The target is a DUF7716 domain-containing protein from Streptomyces, possibly a single domain of it: MTLESVLRSINEIDDELIIYVPQAGHLSLASNVELLSLASVENVDPNLRYLLEVQLAKDVIETWSEWRNGTVPTVEEMFAAISYYAEWDSYIPVES

The starting binder is a nanobody of 112 residues: EVQLVESGGGLVQAGGSLRLSCVASGIVTSLKAMAWYRQPPGNERDWVATIIGGMIRYADSVKGRFTVSRDNAKNTLYLQMNSLEPEDTATYYCWDYGRPIWGQGTLVTVSS

Modelled complex:
């Protein structure tokens, strides 16, 4: 499954799952992702890396909307918010 | 460059306790998704425990004896090891799921 499909359906995904992405390459909406539970942590493929928990990804998207008067983000805006949070451990600032 | 540096290993008698530290250095994002592994002499590396956000999971062999904790202000992951047994003798490594790299390890020797 792609990161795009995960973000578009994020509210239907179990909060306790963890988003893993390929270790190599540039992260994009086309990146193949794995959704794995805590039960799988001892056997995670070393070519994958942790991105965010699903619960945290939902919180990031909700915070993006709250800071922008309830605006519903596009999938591109979700990706930017998630990517920023994964890199900086903080919410992407409002630009205007 | 990001590095993981384990410390706190040593020689201890069975029934004793040790606290291991894993300090992350370099460009730091967070210690959100970390694990402890151990490699007994002459054996493969075994999973010990994982902490991801507020979720923690332990290997059955260490449940109730080992506790993982994290101090984000110090960029440090801890492993408190109690009721140590000779079978706990190993080199202990921390692992970062976000940047899959290994530390150099710290040796724990538990004497009978």
């Amino acid at each position: 499954m792609t990161l795009e499909s995960v973000l578009r359906s994020i509210n239907e995904i179990d909060d306790e799952l963890i988003i893993y992405v390929p270790q190599a390459g540039h992260l994009s909406l086309a990146s193949n992702v794995e959704l794995l539970s805590l039960a799988s942590v001892e056997n995670v493929d070393p070519n994958l890396r942790y991105l965010l928990e699903v619960q945290l990804a939902k919180d990031v998207i909700e915070t993006w909307s709250e800071w922008r008067n309830g605006t519903v983000p596009t999938v591109e805006e979700m990706f930017a918010a998630i990517s920023y949070y994964a890199e900086w451990d903080s919410y992407i600032p409002v630009e205007s | 460059e990001v590095q993981l540096v384990e410390s706190g290993g040593g020689l201890v008698q069975a029934g004793g306790s040790l606290r291991l530290s894993c300090v992350a250095s370099g460009i730091v994002t967070s210690l959100k998704a970390m694990a402890w592994y151990r490699q007994p002499p002459g054996n493969e590396r075994d999973w010990v425990a994982t902490i991801i956000g507020g979720m923690i999971r332990y290997a059955d062999s260490v449940k109730g004896r080992f506790t993982v904790s994290r101090d984000n202000a110090k960029n440090t992951l801890y492993l408190q090891m109690n009721s140590l047994e000779p079978e706990d003798t190993a080199t202990y490594y921390c692992w970062d799921y976000g940047r899959p790299i290994w530390g150099q390890g710290t040796l724990v020797t538990v004497s009978s």

Numbering is sequential along each chain, not by an antibody scheme. Nothing here has been assayed: all structures and effects on binding are a model's predictions.

The site combines a hydrophobic surface, formed by target I18, L38, V41 and Y50, with acidic residues such as E53 and D89. The binder's CDR1 meets target Y50 and D89, and CDR2 covers I18, L38 and A39. CDR3 pairs with the backbone of target Y50, while the binder's framework W47 rests on target V41 and E42. Each mutant is built from, and compared with, the best design so far, called the template. All replacements are in the binder.

## Mutant 1: G53D

It seems from the model that G53D is unfavorable to binding. The CDR2 glycine only grazes target E53, whereas aspartate brings a negative charge close to that glutamate. Repulsion is the likely cost, and the starting design remains the template.

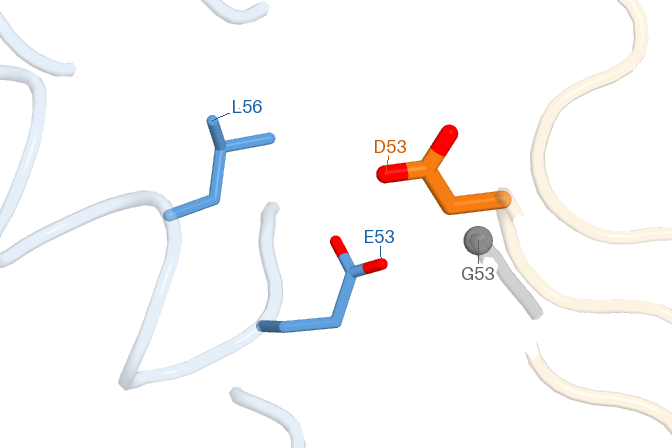
G53D, with the old residue in gray, the new side chain in orange, and target E53 and L56 in blue. Each close-up shows one of several predicted models, with close polar atoms joined by dashes; a bond that most other predictions lack is treated as absent in the text.

## Mutant 2: T29K and G98A

T29K with G98A leaves the binder's predicted hold on the target tighter. In CDR1, T29 has no stable contact, but the longer lysine reaches target W88. In CDR3, G98 skims target R49 and Y50, while alanine settles against Y50. Binder P100 loses its contact with target R49.

Either new contact with an aromatic residue could explain the gain. Both replacements enter the template.

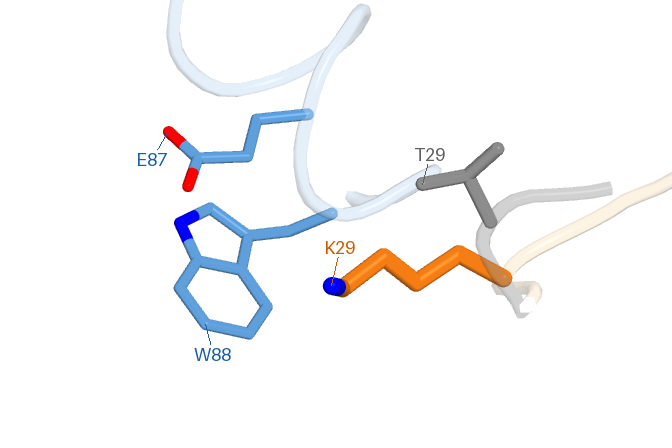
T29K beside target E87 and W88.

## Mutant 3: G53D on the new template

G53D is again predicted to be unfavorable for binding. A glancing glycine contact gives way to like charges side by side at target E53, and binder M55 and Y97 lose target E16 and V44, respectively. The same result in two backgrounds supports repulsion as the cause. G53 stays.

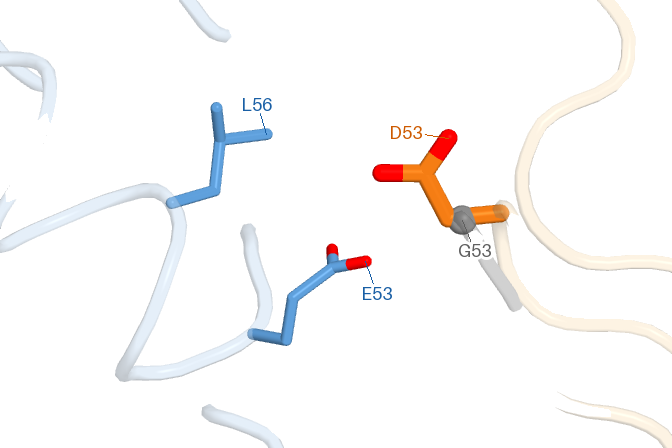
G53D near target E53 and L56.

## Mutant 4: Y97D

The short version for Y97D: likely worse binding. The CDR3 tyrosine lies against target Y20 and V44 and hydrogen-bonds to the V41 backbone. Aspartate keeps the backbone pairing with target Y50, contacts Y20 and Y50, and hydrogen-bonds to Y20, but no longer reaches V41 or V44. Binder I52 and M55 also lose target L38 and E16, respectively.

A short, charged group probably substitutes poorly for a ring on this hydrophobic surface. Y97 stays.

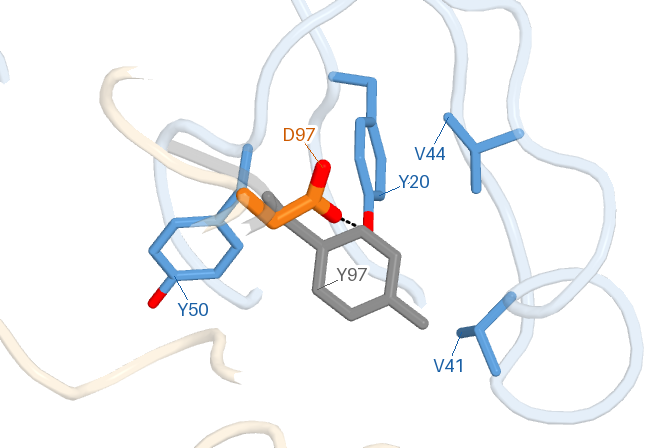
Y97D among target Y20, V41, V44 and Y50.

## Mutant 5: K32F and R57N

K32F with R57N makes the binder bind far worse in the model. In the template, CDR1's K32 lies against target Y50 and L56 and forms a salt bridge with D89, while CDR2's R57 covers target L38 and A39. The mutant cannot be placed reliably, so its contacts are unknown. Removing two positive charges against an acidic target may be the problem, and neither replacement is kept.

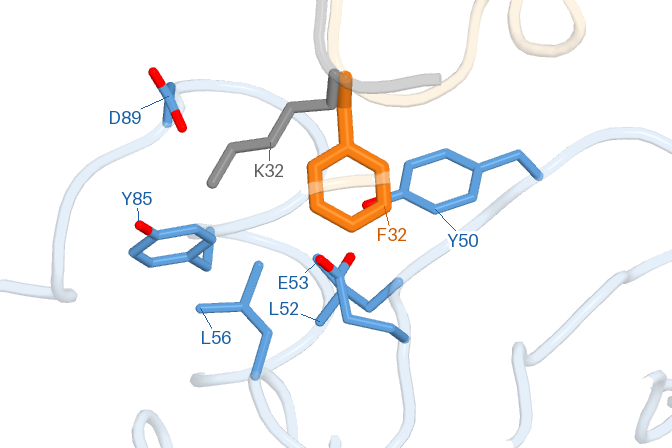
K32F laid onto the template's pose, with target Y50, E53, L56, Y85 and D89.

## Mutant 6: S30N and A98S

S30N and A98S, placed in the template, seem unfavorable to predicted binding. In CDR1, asparagine turns a faint contact with target D89 into a hydrogen bond, but binder K32 loses its salt bridge to that residue. In CDR3, the more polar serine gives up alanine's packing against target Y50 and only brushes R49 and Y50. The added hydrogen bond apparently does not offset the other changes, and the pair is dropped.

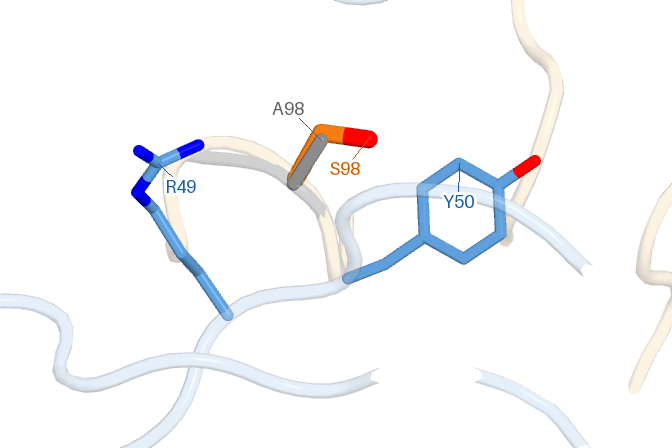
A98S beside target R49 and Y50.

## Mutant 7: G54L

G54L leaves the modelled hold on the target about as it was. This CDR2 glycine lightly touches target E53, and leucine finds no lasting partner. Binder M55 loses target E16. A hydrophobic side chain presumably adds little with nothing to bury itself against, so the template keeps G54.

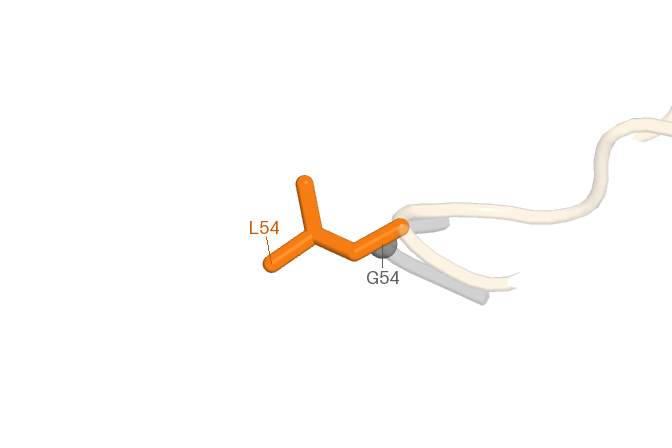
G54L, with no target residue close enough to be drawn.

## Mutant 8: K32F

K32F alone is predicted to be strongly unfavorable for binding. Lysine offers a flexible hydrocarbon stem to target Y50 and L56 and a charged tip to D89. With phenylalanine, no trustworthy pose emerges, even with binder R57 intact. The position seems ill suited to a rigid, uncharged ring, and K32F is dropped.

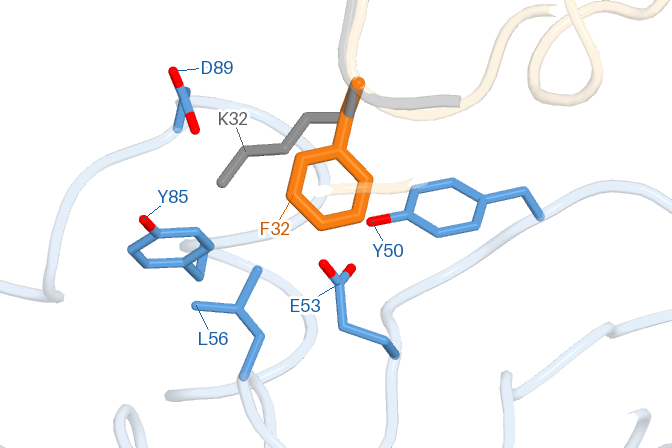
K32F superimposed on the template's pose, near target Y50, E53, L56, Y85 and D89.

## Mutant 9: I56M and A98L

The short version for I56M with A98L: likely much worse binding. At CDR2 position 56, methionine grazes target L38 just as isoleucine does. At CDR3 position 98, leucine rests on target Y50 as alanine does, and binder M55 loses target E16. These contacts do not explain so large a drop, though leucine may be too bulky beside target Y50. The template is unchanged.

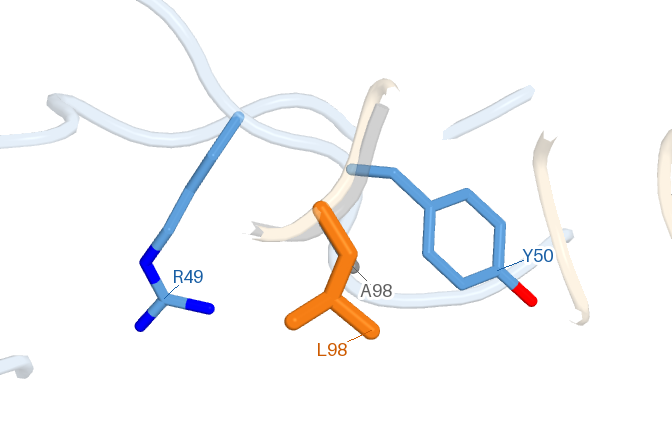
A98L next to target R49 and Y50.

## Mutant 10: I56L

With I56L, the binder is expected to bind about the same. Both isomers make only marginal contact with target L38, and binder M55 again loses target E16, apparently at little cost. This tolerance points toward A98L as the trouble in the previous mutant, although methionine at 56 is not tested alone. I56 stays.

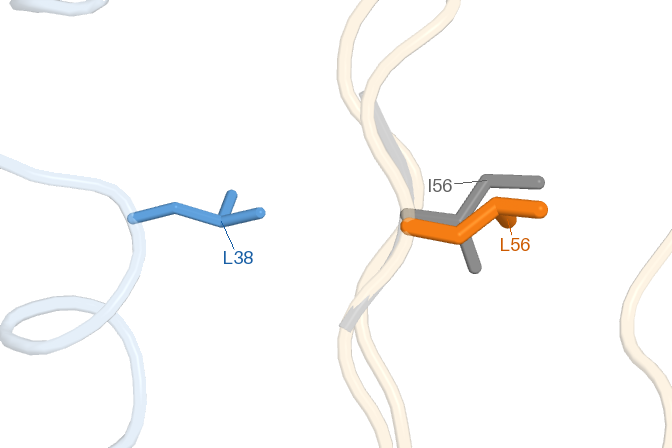
I56L near target L38.

## Mutant 11: I52V and M55Y

It seems from the model that I52V with M55Y is very unfavorable to binding. In CDR2, V52 keeps isoleucine's contacts with target I18, L38 and Y50 and adds E53. Y55 trades methionine's contacts with target E16, I18 and E53 for packing against L38 and a hydrogen bond to Q55. The pair may cover the surface around target I18 less snugly, but the two effects cannot be separated. Neither is kept.

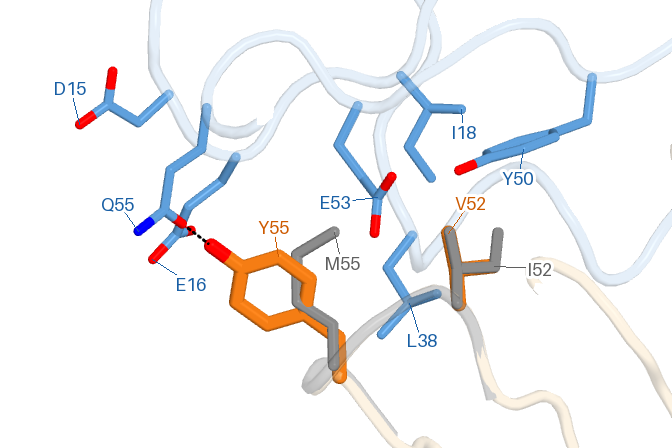
I52V and M55Y with target E16, I18, L38, Y50, E53 and Q55.

## Mutant 12: G53Q and R99Y

G53Q with R99Y leaves the predicted hold looser. In CDR2, glutamine leans on target E53, which glycine scarcely reaches. In CDR3, tyrosine stays at the fringe of target Q23 and R49, as arginine does. Elsewhere, binder K29, M55 and A98 lose target W88, E16 and Y50, respectively. Added bulk at 53 may shift the binder, or the lost positive charge may matter. The template stands.

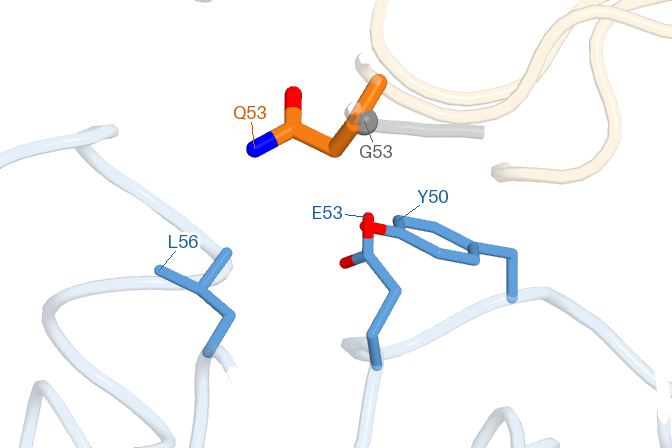
G53Q beside target Y50, E53 and L56.

## Mutant 13: K32R

K32R is predicted to be favorable for binding. Arginine retains lysine's packing against target Y50 and L56, yet the salt bridge to D89 is absent, and binder M55 loses target E16. The contacts therefore do not explain the gain. Arginine's flat, charged end may fit this surface better while still complementing the acidic surroundings. K32R joins T29K and G98A in the template.

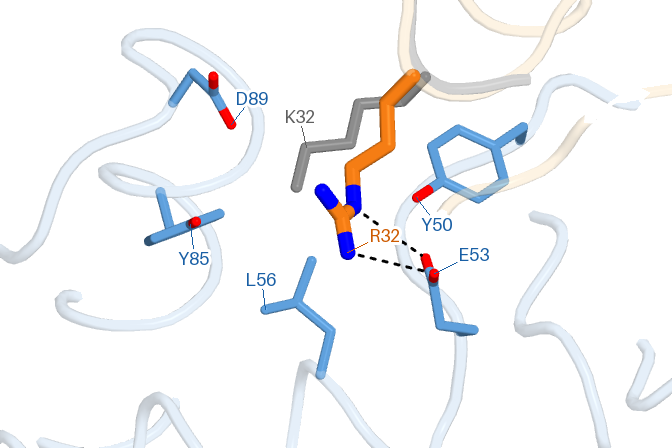
K32R among target Y50, E53, L56, Y85 and D89.

## Mutant 14: G53D and R57K

The short version for G53D with R57K: likely worse binding. In CDR2, K57 keeps arginine's contact with target L38 and its hydrogen bond to the A39 backbone, but not the packing against A39. D53 again puts negative charge beside target E53, while binder K29 gains target E87. Given its earlier results, G53D could account for the decline, leaving the effect of R57K uncertain. Both are dropped.

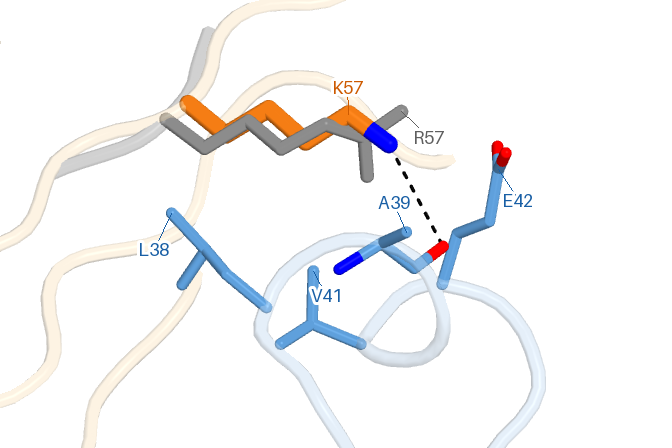
R57K with target L38, A39, V41 and E42.

## Mutant 15: K29I and I52F

K29I with I52F makes the binder's computed binding far worse. In the template, K29 in CDR1 rests on target W88, and I52 in CDR2 sits among target I18, L38 and Y50. The mutant has no dependable pose to compare. Phenylalanine may overfill that space, and isoleucine lacks lysine's reach and charge, so either could contribute. Neither is carried forward.

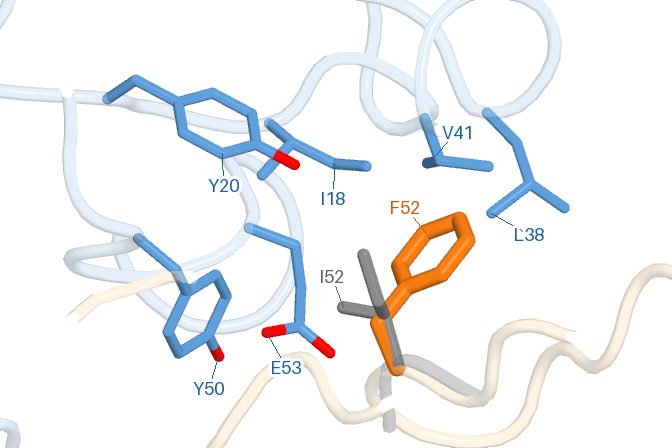
I52F laid onto the template's pose, with target I18, Y20, L38, V41, Y50 and E53.

## Mutant 16: K29P and Y97V

K29P and Y97V together seem unfavorable to modelled binding. In CDR1, proline loses lysine's contact with target W88, which binder V28 picks up. In CDR3, valine keeps the backbone pairing with target Y50 and packs against that residue, but lacks tyrosine's hydrogen bond to the V41 backbone. Binder M55 also loses target L38. The missing bond or a proline-constrained loop could be responsible, and the template is retained.

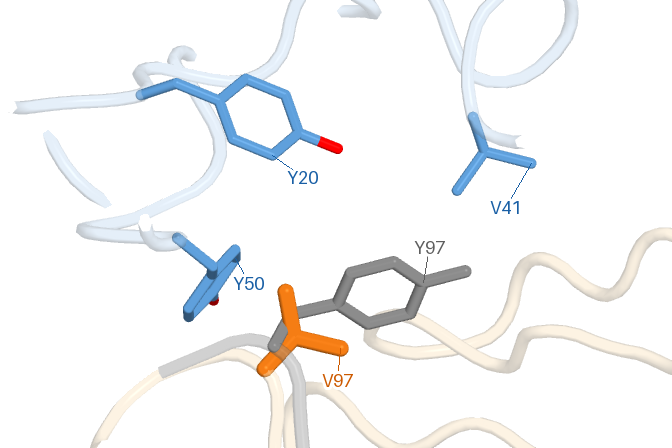
Y97V near target Y20, V41 and Y50.

## The resulting design

The best design is mutant 13, which carries T29K, K32R and G98A and is predicted to bind far better than the start: EVQLVESGGGLVQAGGSLRLSCVASGIVKSLRAMAWYRQPPGNERDWVATIIGGMIRYADSVKGRFTVSRDNAKNTLYLQMNSLEPEDTATYYCWDYARPIWGQGTLVTVSS

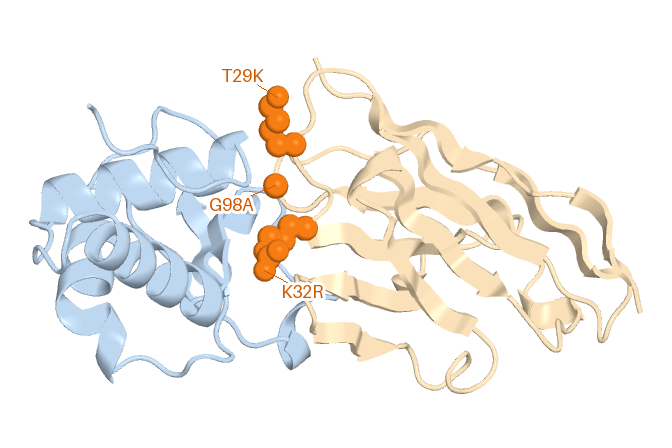
The final complex, with the target in pale blue, the binder in pale orange, and side chains that differ from the start as orange spheres.

The final interface is modelled with confidence and centers on target Y50, which meets binder R32, A33, I52 and A98 and pairs with the backbone of Y97. Binder I52, M55 and R57 together cover target I18, L38 and A39, while binder W47 and T50 rest on target V41.

On the binder, the predictions favor a long, positive side chain at 32, with arginine ahead of lysine, and tyrosine at 97 to reach the backbone of target V41. They favor lysine at 29 and a small alanine at 98, though only as a pair. They also support keeping I52, M55 and R57, with the caveat that each is replaced only alongside another residue. Positions 54 and 56 accept leucine without benefit.

The predictions most clearly disfavor phenylalanine at 32, aspartate at 97, and aspartate at 53, where glycine keeps like charge away from target E53. Extra bulk at 52 or 98 is also suspect. Overall, they favor close-fitting side chains on the hydrophobic center and positive charge toward its acidic edge.